# Side-chain replacements in a nanobody against a Pontibacter DSBA-like protein

The target is a DSBA-like thioredoxin domain-containing protein from Pontibacter.

Target sequence: MENKKHDLLDVIHLIYVMDPMCSWCYGFAPVIKQLVAENEDKMQFKLVMGGLRPGTENPLEEQMKEGIKQHWQDVEKITEQPFDYDFFDRDDFVYDTEPACRAVVTVRYLKPEQELKMAEAVQSAFYAKNNDVTRPEVLASIATSLGLEEEEFLEKFNSEEMQEKTKQDFTIARHLQATAFPSLYLLNGTSIHLINRGYRPYDGMKAHLERVLRELAPDQNPLGD

Starting nanobody, numbered sequentially along the chain: QLQLVESGGGLVQPGGSLRLSCEASGFTVSSYSTGWYRQAPGKQRELVAFIYRGGSIEYADSVKGRFTISRDNAKNTVYLQMNSLRPEDTAIYYCAAISLSPRDFGVYWGKGTPVTVSS

A model of the two together, with the target as the first chain:
């Protein structure tokens, strides 16, 4: 038995399941940033790649573009995040979300303090700047802007290890039943508690977080009072 | 070290049955969410059947009614009974254990056991 440092009451984790190429996750970026900042002295943060549509090989068809465009418009209306709609002029774009996820996982392993910033930078590159974040050279350029070395990033990114680690994230996301992104959970020891599936503005998400914390009451009172 | 060793795969005709076994060492199966995934050539690894740490069971829609997962805690083993096998069940079957512990957050995989359903 370890000292009280290993007591389950000492450590709570906020689990964020997302995909950098999910528009509602891009809309959620300011919300999660604020929640993490406000709670960094109370709980740890864990990012999990969800895998919206990993390994897709067929280019977007026009009816899919219409659906995606509607999602972007809804996100912009609610969140005021900037979007570059010239994306929809791309021909033959293959909306494979695995490479962007693997880039975030690669940064987790090379420079973990930059993991969330990598996810944010990939989202901004894709949505606000119309960069093709399915391409390794684009992802490497983003990683370099965060202080990673380009050759080291690409070697790791292309490794079988990072492909397997990324699939592990997808497996965990399905195990958590994250059927929509963004999804937020509270981990207390080995107990996992749903905060919310899907987008919520900051005030609503904070209220849900506080509700879950109250439900942890006597057996899971991490802060006492 | 956590280890998962699968056995029981092989070649079987359509409509046949196989029983897969996954023996765990280095941990107690009832303390983890454990179960089975499969991967056909050129496909993504997909859930087949899983026993959550709390005891609830999940099946992929494609195998419901044909496959049964079970656990023997005394032998530290998870089983997959596969009945009414079809050619589309052909894959490498992997045992998995999922940890949500902050210090051990991840998935542990066995090496897989191949299953081929062919006439």
């Amino acid at each position: 038995m370890e000292n009280k440092k290993h007591d389950l009451l000492d450590v709570i984790h906020l689990i964020y399941v997302m995909d950098p190429m999910c528009s509602w996750c891009y809309g959620f970026a300011p919300v999660i940033k604020q929640l993490v900042a406000e709670n960094e002295d109370k709980m740890q943060f864990k990012l999990v790649m969800g895998g919206l549509r990993p390994g897709t090989e067929n280019p977007l068809e026009e009816q899919m573009k219409e659906g995606i465009k509607q999602h972007w418009q809804d996100v912009e209306k609610i969140t005021e995040q900037p979007f570059d709609y010239d994306f929809f002029d791309r021909d033959d774009f293959v909306y494979d979300t695995e490479p962007a996820c693997r880039a975030v996982v690669t940064v987790r392993y090379l420079k973990p303090e930059q993991e969330l910033k990598m996810a944010e930078a990939v989202q901004s590159a894709f949505y606000a700047k119309n960069n093709d974040v399915t391409r390794p050279e684009v992802l490497a350029s983003i990683a370099t802007s965060l202080g990673l070395e380009e050759e080291e990033f690409l070697e790791k990114f292309n490794s079988e290890e990072m492909q397997e680690k990324t699939k592990q994230d997808f497996t965990i996301a399905r195990h958590l039943q994250a059927t929509a992104f963004p999804s937020l959970y509270l981990l207390n020891g080995t107990s996992i508690h749903l905060i919310n599936r899907g987008y919520r503005p900051y005030d609503g998400m904070k209220a849900h977080l506080e509700r879950v914390l109250r439900e942890l009451a006597p057996d899971q009172n991490p802060l006492g009072d | 070290q956590l280890q998962l060793v699968e056995s029981g795969g092989g070649l079987v005709q359509p409509g046949g049955s196989l029983r897969l076994s996954c023996e765990a060492s280095g941990f107690t199966v009832s303390s983890y969410s454990t179960g089975w995934y499969r991967q056909a050539p050129g496909k993504q690894r997909e859930l087949v059947a899983f026993i959550y740490r709390g005891g609830s069971i999940e099946y992929a829609d494609s195998v419901k009614g044909r496959f049964t997962i079970s656990r023997d805690n005394a032998k530290n083993t998870v089983y997959l009974q596969m009945n009414s096998l079809r050619p589309e069940d052909t894959a490498i079957y992997y045992c998995a254990a999922i940890s949500l512990s902050p210090r051990d957050f991840g998935v542990y995989w066995g090496k897989g056991t191949p299953v081929t359903v062919s006439s």

None of these binders has been made or assayed, so all structures and binding effects are predictions.

## Variant 1: T28P/L100V

The expected effect of T28P/L100V is that binding gets weaker, so the starting design remains the parent sequence. Binder T28 in CDR1 has no stable contact, while L100 in CDR3 rests against target strand residues L187 and I192. Valine may be too short to reach them, but the variant cannot be placed reliably on the target, and either replacement could be responsible.

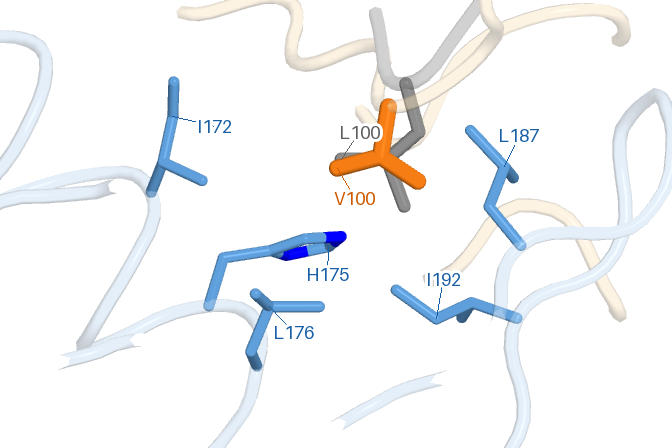
L100V near target L176, L187 and I192, with the old side chain gray, the new one orange and target residues blue. These views use one predicted model apiece and draw its polar contacts as dashes; a bond that most other predictions lack is treated as absent in the text.

## Variant 2: F105P

If F105P is applied, binding is predicted to drop sharply, and the replacement is discarded. The binder's F105 ring in CDR3 lies against target K46, V48 and I172, bridging a strand and a helix. The proline variant has no dependable bound model. Losing the ring and constraining the loop backbone are both plausible costs.

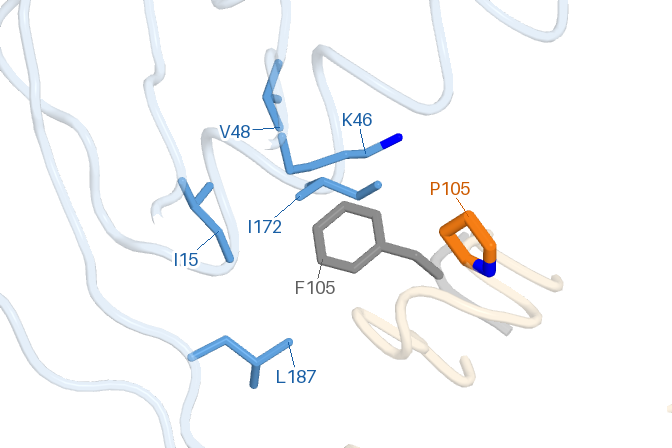
F105P with target I15, K46, V48, I172 and L187.

## Variant 3: S101T

With S101T installed, the nanobody is expected to bind about equally well, and the parent sequence stands. Binder S101 in CDR3 has no persistent partner, whereas threonine, with its extra methyl, meets target T190. Meanwhile, the hydrogen bond to target H175 passes from binder S33 to Y37. These changes apparently amount to little.

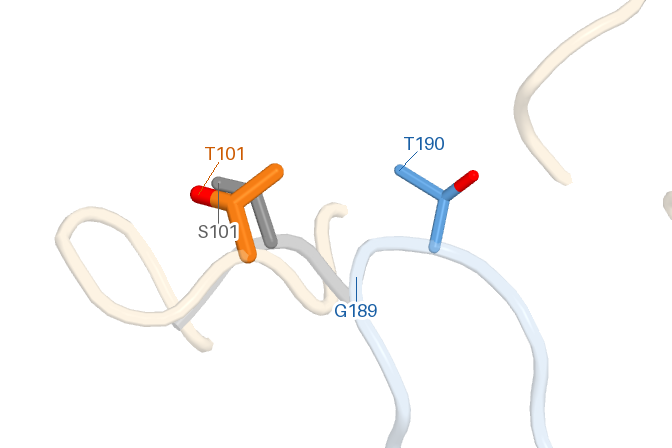
S101T beside target G189 and T190.

## Variant 4: R53L

It seems that R53L is highly favorable to predicted binding, and it enters the parent sequence. Binder R53 in CDR2 leans on target loop residue T190 and hydrogen-bonds to its backbone. Leucine keeps the packing without the bond, and binder F105 gains contact with target H13. A compact nonpolar group may cost less to hold here than a flexible, charged arginine.

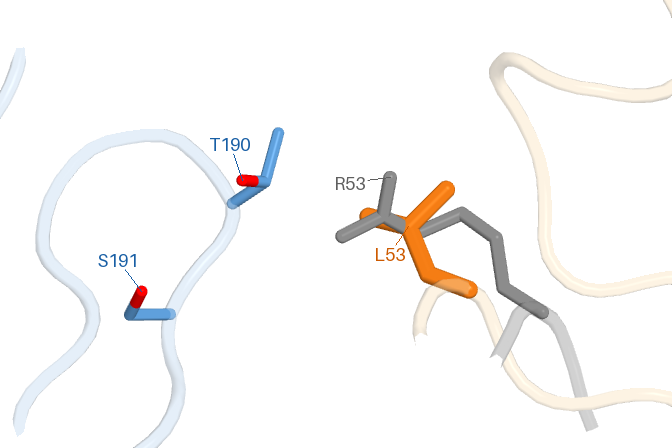
R53L beside target T190 and S191.

## Variant 5: S101T

In the R53L background, the predicted effect of S101T is much weaker binding, so serine stays. Binder S101 only grazes target H13 and L187, and threonine again settles against T190. Binder P102 picks up target G189, while F105 trades target H13 for L187. That rearrangement may be costly, though the contacts do not explain so large a drop. A replacement tolerated in one background can be harmful in the next.

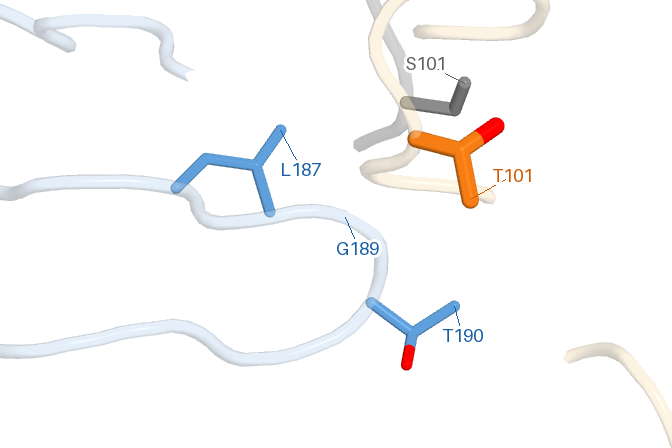
S101T with target L187, G189 and T190.

## Variant 6: I98V

If I98V is applied, predicted binding falls steeply, and isoleucine is retained. Both side chains at this CDR3 position touch target H175. With valine, binder L100 loses target L187 and F105 loses target H13, although binder Y37, L47 and P102 gain contacts. Isoleucine's additional carbon may help support the loop.

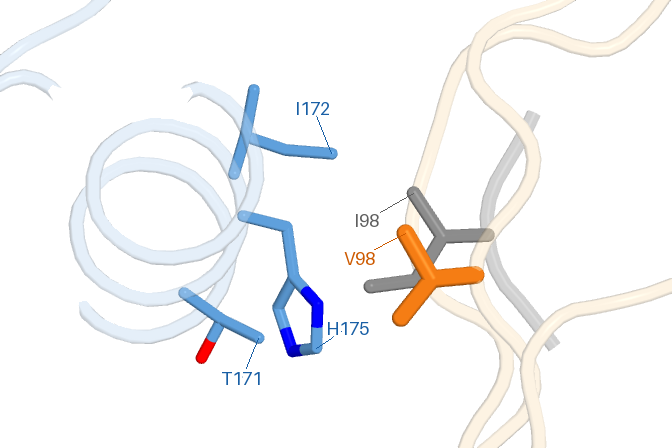
I98V with target T171, I172 and H175.

## Variant 7: S101R/F105I

With S101R/F105I installed, the nanobody is predicted to be a far inferior binder, and the pair is dropped. Binder R101 finds no lasting partner. Where F105 covers target H13, I15, K46, V48 and I172, isoleucine only brushes K46, Q168, I172 and L187, and the nanobody shifts on the target. Loss of the broad aromatic surface is a reasonable explanation, but arginine may contribute.

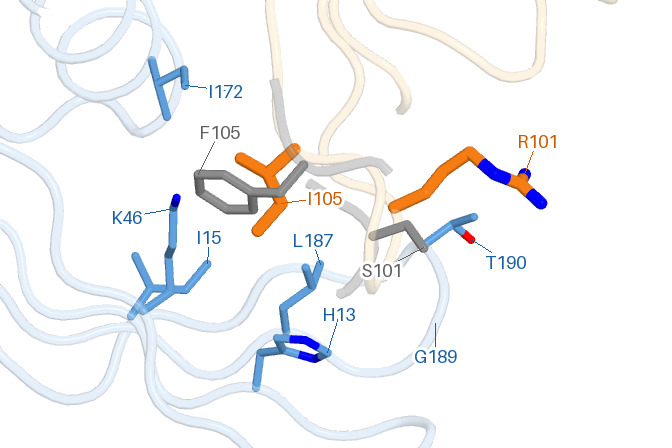
S101R/F105I with target H13, K46, I172, L187 and T190.

## Variant 8: E58D

Placed in the parent sequence, E58D seems largely inconsequential for computed binding and is not adopted. Binder E58 in CDR2 forms a salt bridge with target R174. The shorter aspartate loses it and only skims target Q177. A new hydrogen bond from binder Y52 to the backbone of target H175 may compensate.

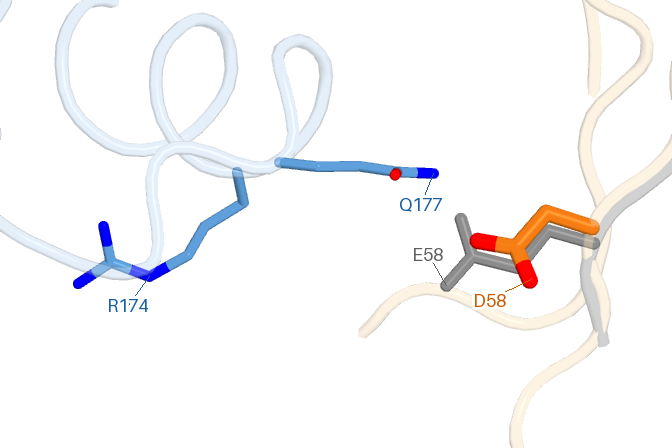
E58D with target R174 and Q177.

## Variant 9: P102T/F105W

The predicted effect of P102T/F105W is stronger binding, and both replacements are carried forward. Binder P102 contacts target H13 and Q44. Threonine keeps H13, adds target L187, N188 and G189, and makes a backbone-to-backbone hydrogen bond with G189, perhaps helped by having the amide hydrogen that proline lacks. Binder W105 fills the largely hydrophobic patch that phenylalanine occupies, exchanging target H13 for L187.

Elsewhere, binder Y37 leaves target T171 to hydrogen-bond with H175, and binder L47 meets target R174. Binder L100 swaps target L187 for I172, and L53 loses target T190. Neither replacement can be credited alone.

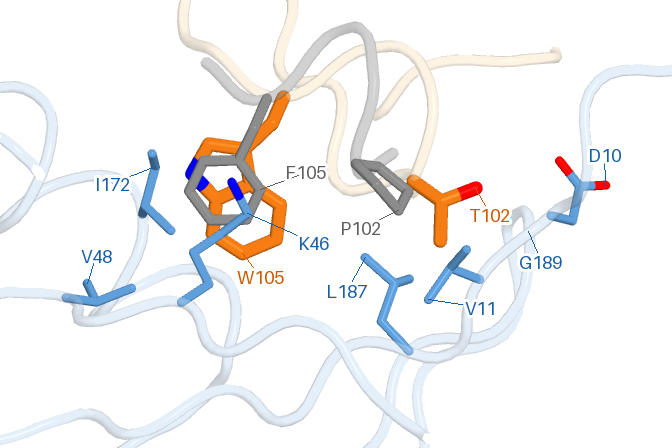
P102T/F105W with target K46, V48, I172, L187 and G189.

## Variant 10: E58D

If E58D is applied to this newer parent sequence, binding is expected to go down, so glutamate stays. The salt bridge to target R174 disappears again, leaving aspartate without a regular partner. This time no substitute hydrogen bond appears, and binder Y37 loses its bond to target H175, which may explain the different result.

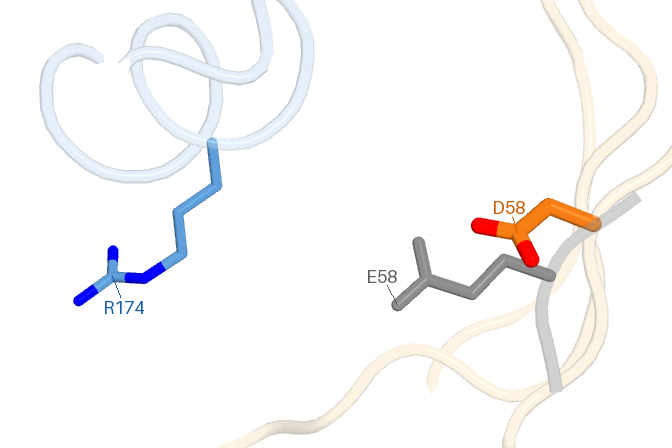
E58D beside target R174.

## Variant 11: S101Q

With S101Q installed, the nanobody is modelled as a superior binder and becomes the parent sequence. Binder S101 by now sits against target T190, as does glutamine. Binder L100 gives up target I172, and T102 gives up target L187 and N188, so the contacts do not account for the gain. A longer neutral side chain without threonine's branching near the backbone may suit this loop.

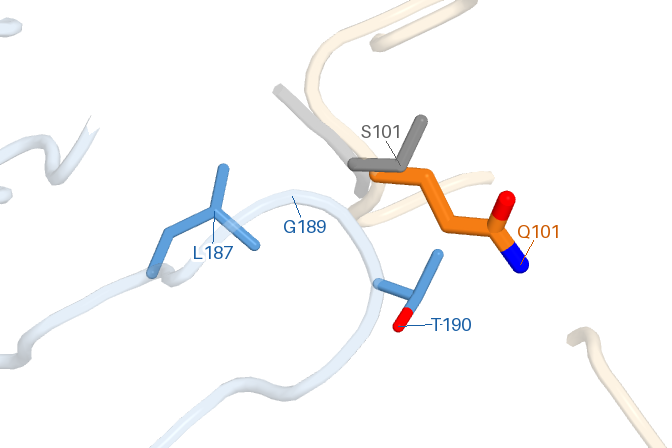
S101Q with target L187, G189 and T190.

## Variant 12: Y32A

It seems that Y32A is very unfavorable to predicted binding, and it is set aside. Neither side chain at this CDR1 position holds a target contact, yet CDR3 responds. Binder Q101 exchanges packing against target T190 for a hydrogen bond to the G189 backbone, and T102 switches from packing to hydrogen bonding at target H13. Binder L100 loses target L176. Tyrosine may brace CDR3 from within the nanobody.

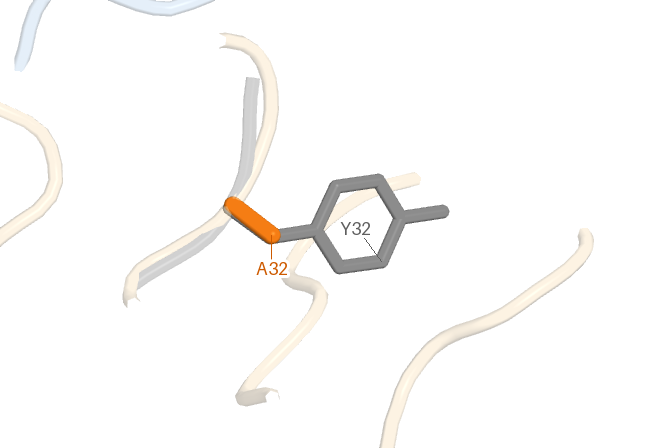
Y32A, with the old binder laid onto the new pose and no target residue near enough to draw.

## Variant 13: I98V/L100V

The predicted effect of I98V/L100V is much weaker binding, and the parent sequence is unchanged. Binder V98 keeps target H175 and adds I172, while position 100 moves from target L176 to H175 and I192. Binder S33 replaces Y37 in bonding to target H175, and binder R45 gains target K167 and a salt bridge with E164. These additions apparently cannot offset shortening two hydrophobic side chains.

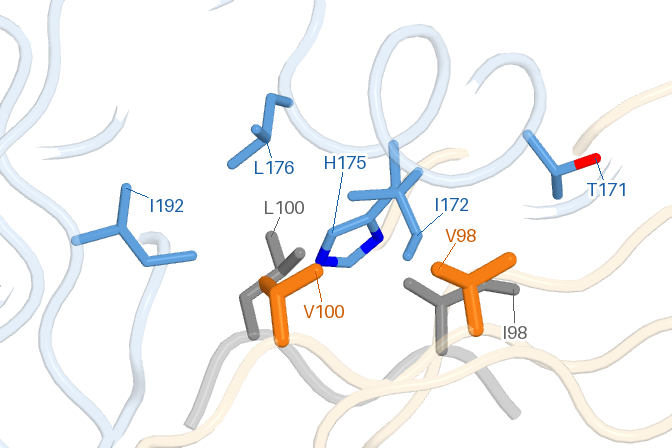
I98V/L100V with target I172, H175, L176 and I192.

## Variant 14: L100V

If L100V is applied alone, computed binding drops steeply, so leucine is kept. Valine again contacts target H175 instead of L176, and binder Y37 and F50 both lose their hold on H175, despite added packing by binder T102 and W105. Leucine's reach probably helps seat the binder against this helix.

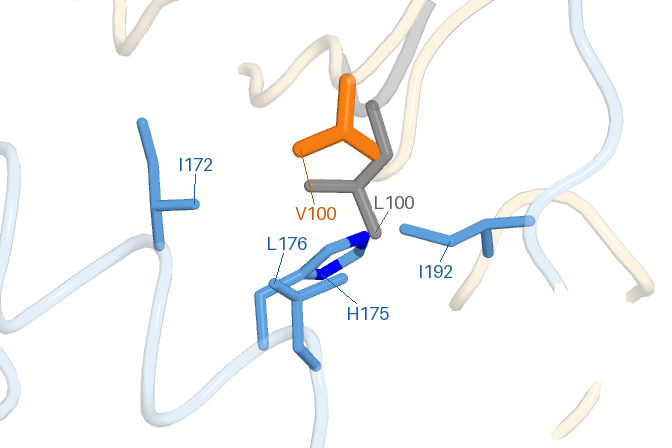
L100V with target I172, H175, L176 and I192.

## R53L/S101Q/P102T/F105W

The best design overall carries R53L/S101Q/P102T/F105W and is predicted to bind far more strongly than the start, with a confidently modelled interface.

Final sequence: QLQLVESGGGLVQPGGSLRLSCEASGFTVSSYSTGWYRQAPGKQRELVAFIYLGGSIEYADSVKGRFTISRDNAKNTVYLQMNSLRPEDTAIYYCAAISLQTRDWGVYWGKGTPVTVSS

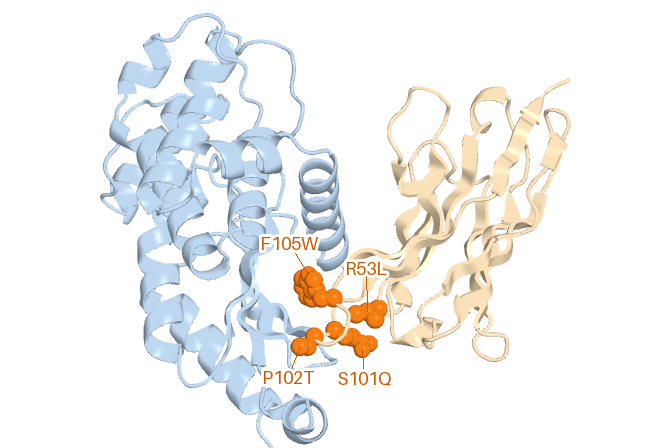
The final complex, with the target pale blue, the binder pale orange and side chains that differ from the start as orange spheres.

The predictions favor a binder that surrounds target H175 with F50, Y52 and I98 and hydrogen-bonds to it through Y37. Along that helix, binder L100 reaches target L176, V107 covers target Q168, T171 and I172, and L47 and E58 engage target R174. Binder position 105 appears to need a large aromatic for the patch formed by target I15, K46, I172 and L187. Near target G189 and T190, the favored binder residues are uncharged: leucine at 53, glutamine at 101 and, in combination with W105, a backbone-bonding threonine at 102.

The models disfavor shortening binder I98 or L100 to valine and removing the ring at 105 or 32, even though Y32 has no steady contact of its own. Aspartate at 58 and threonine at 101 are neutral at best, depending on the surrounding sequence.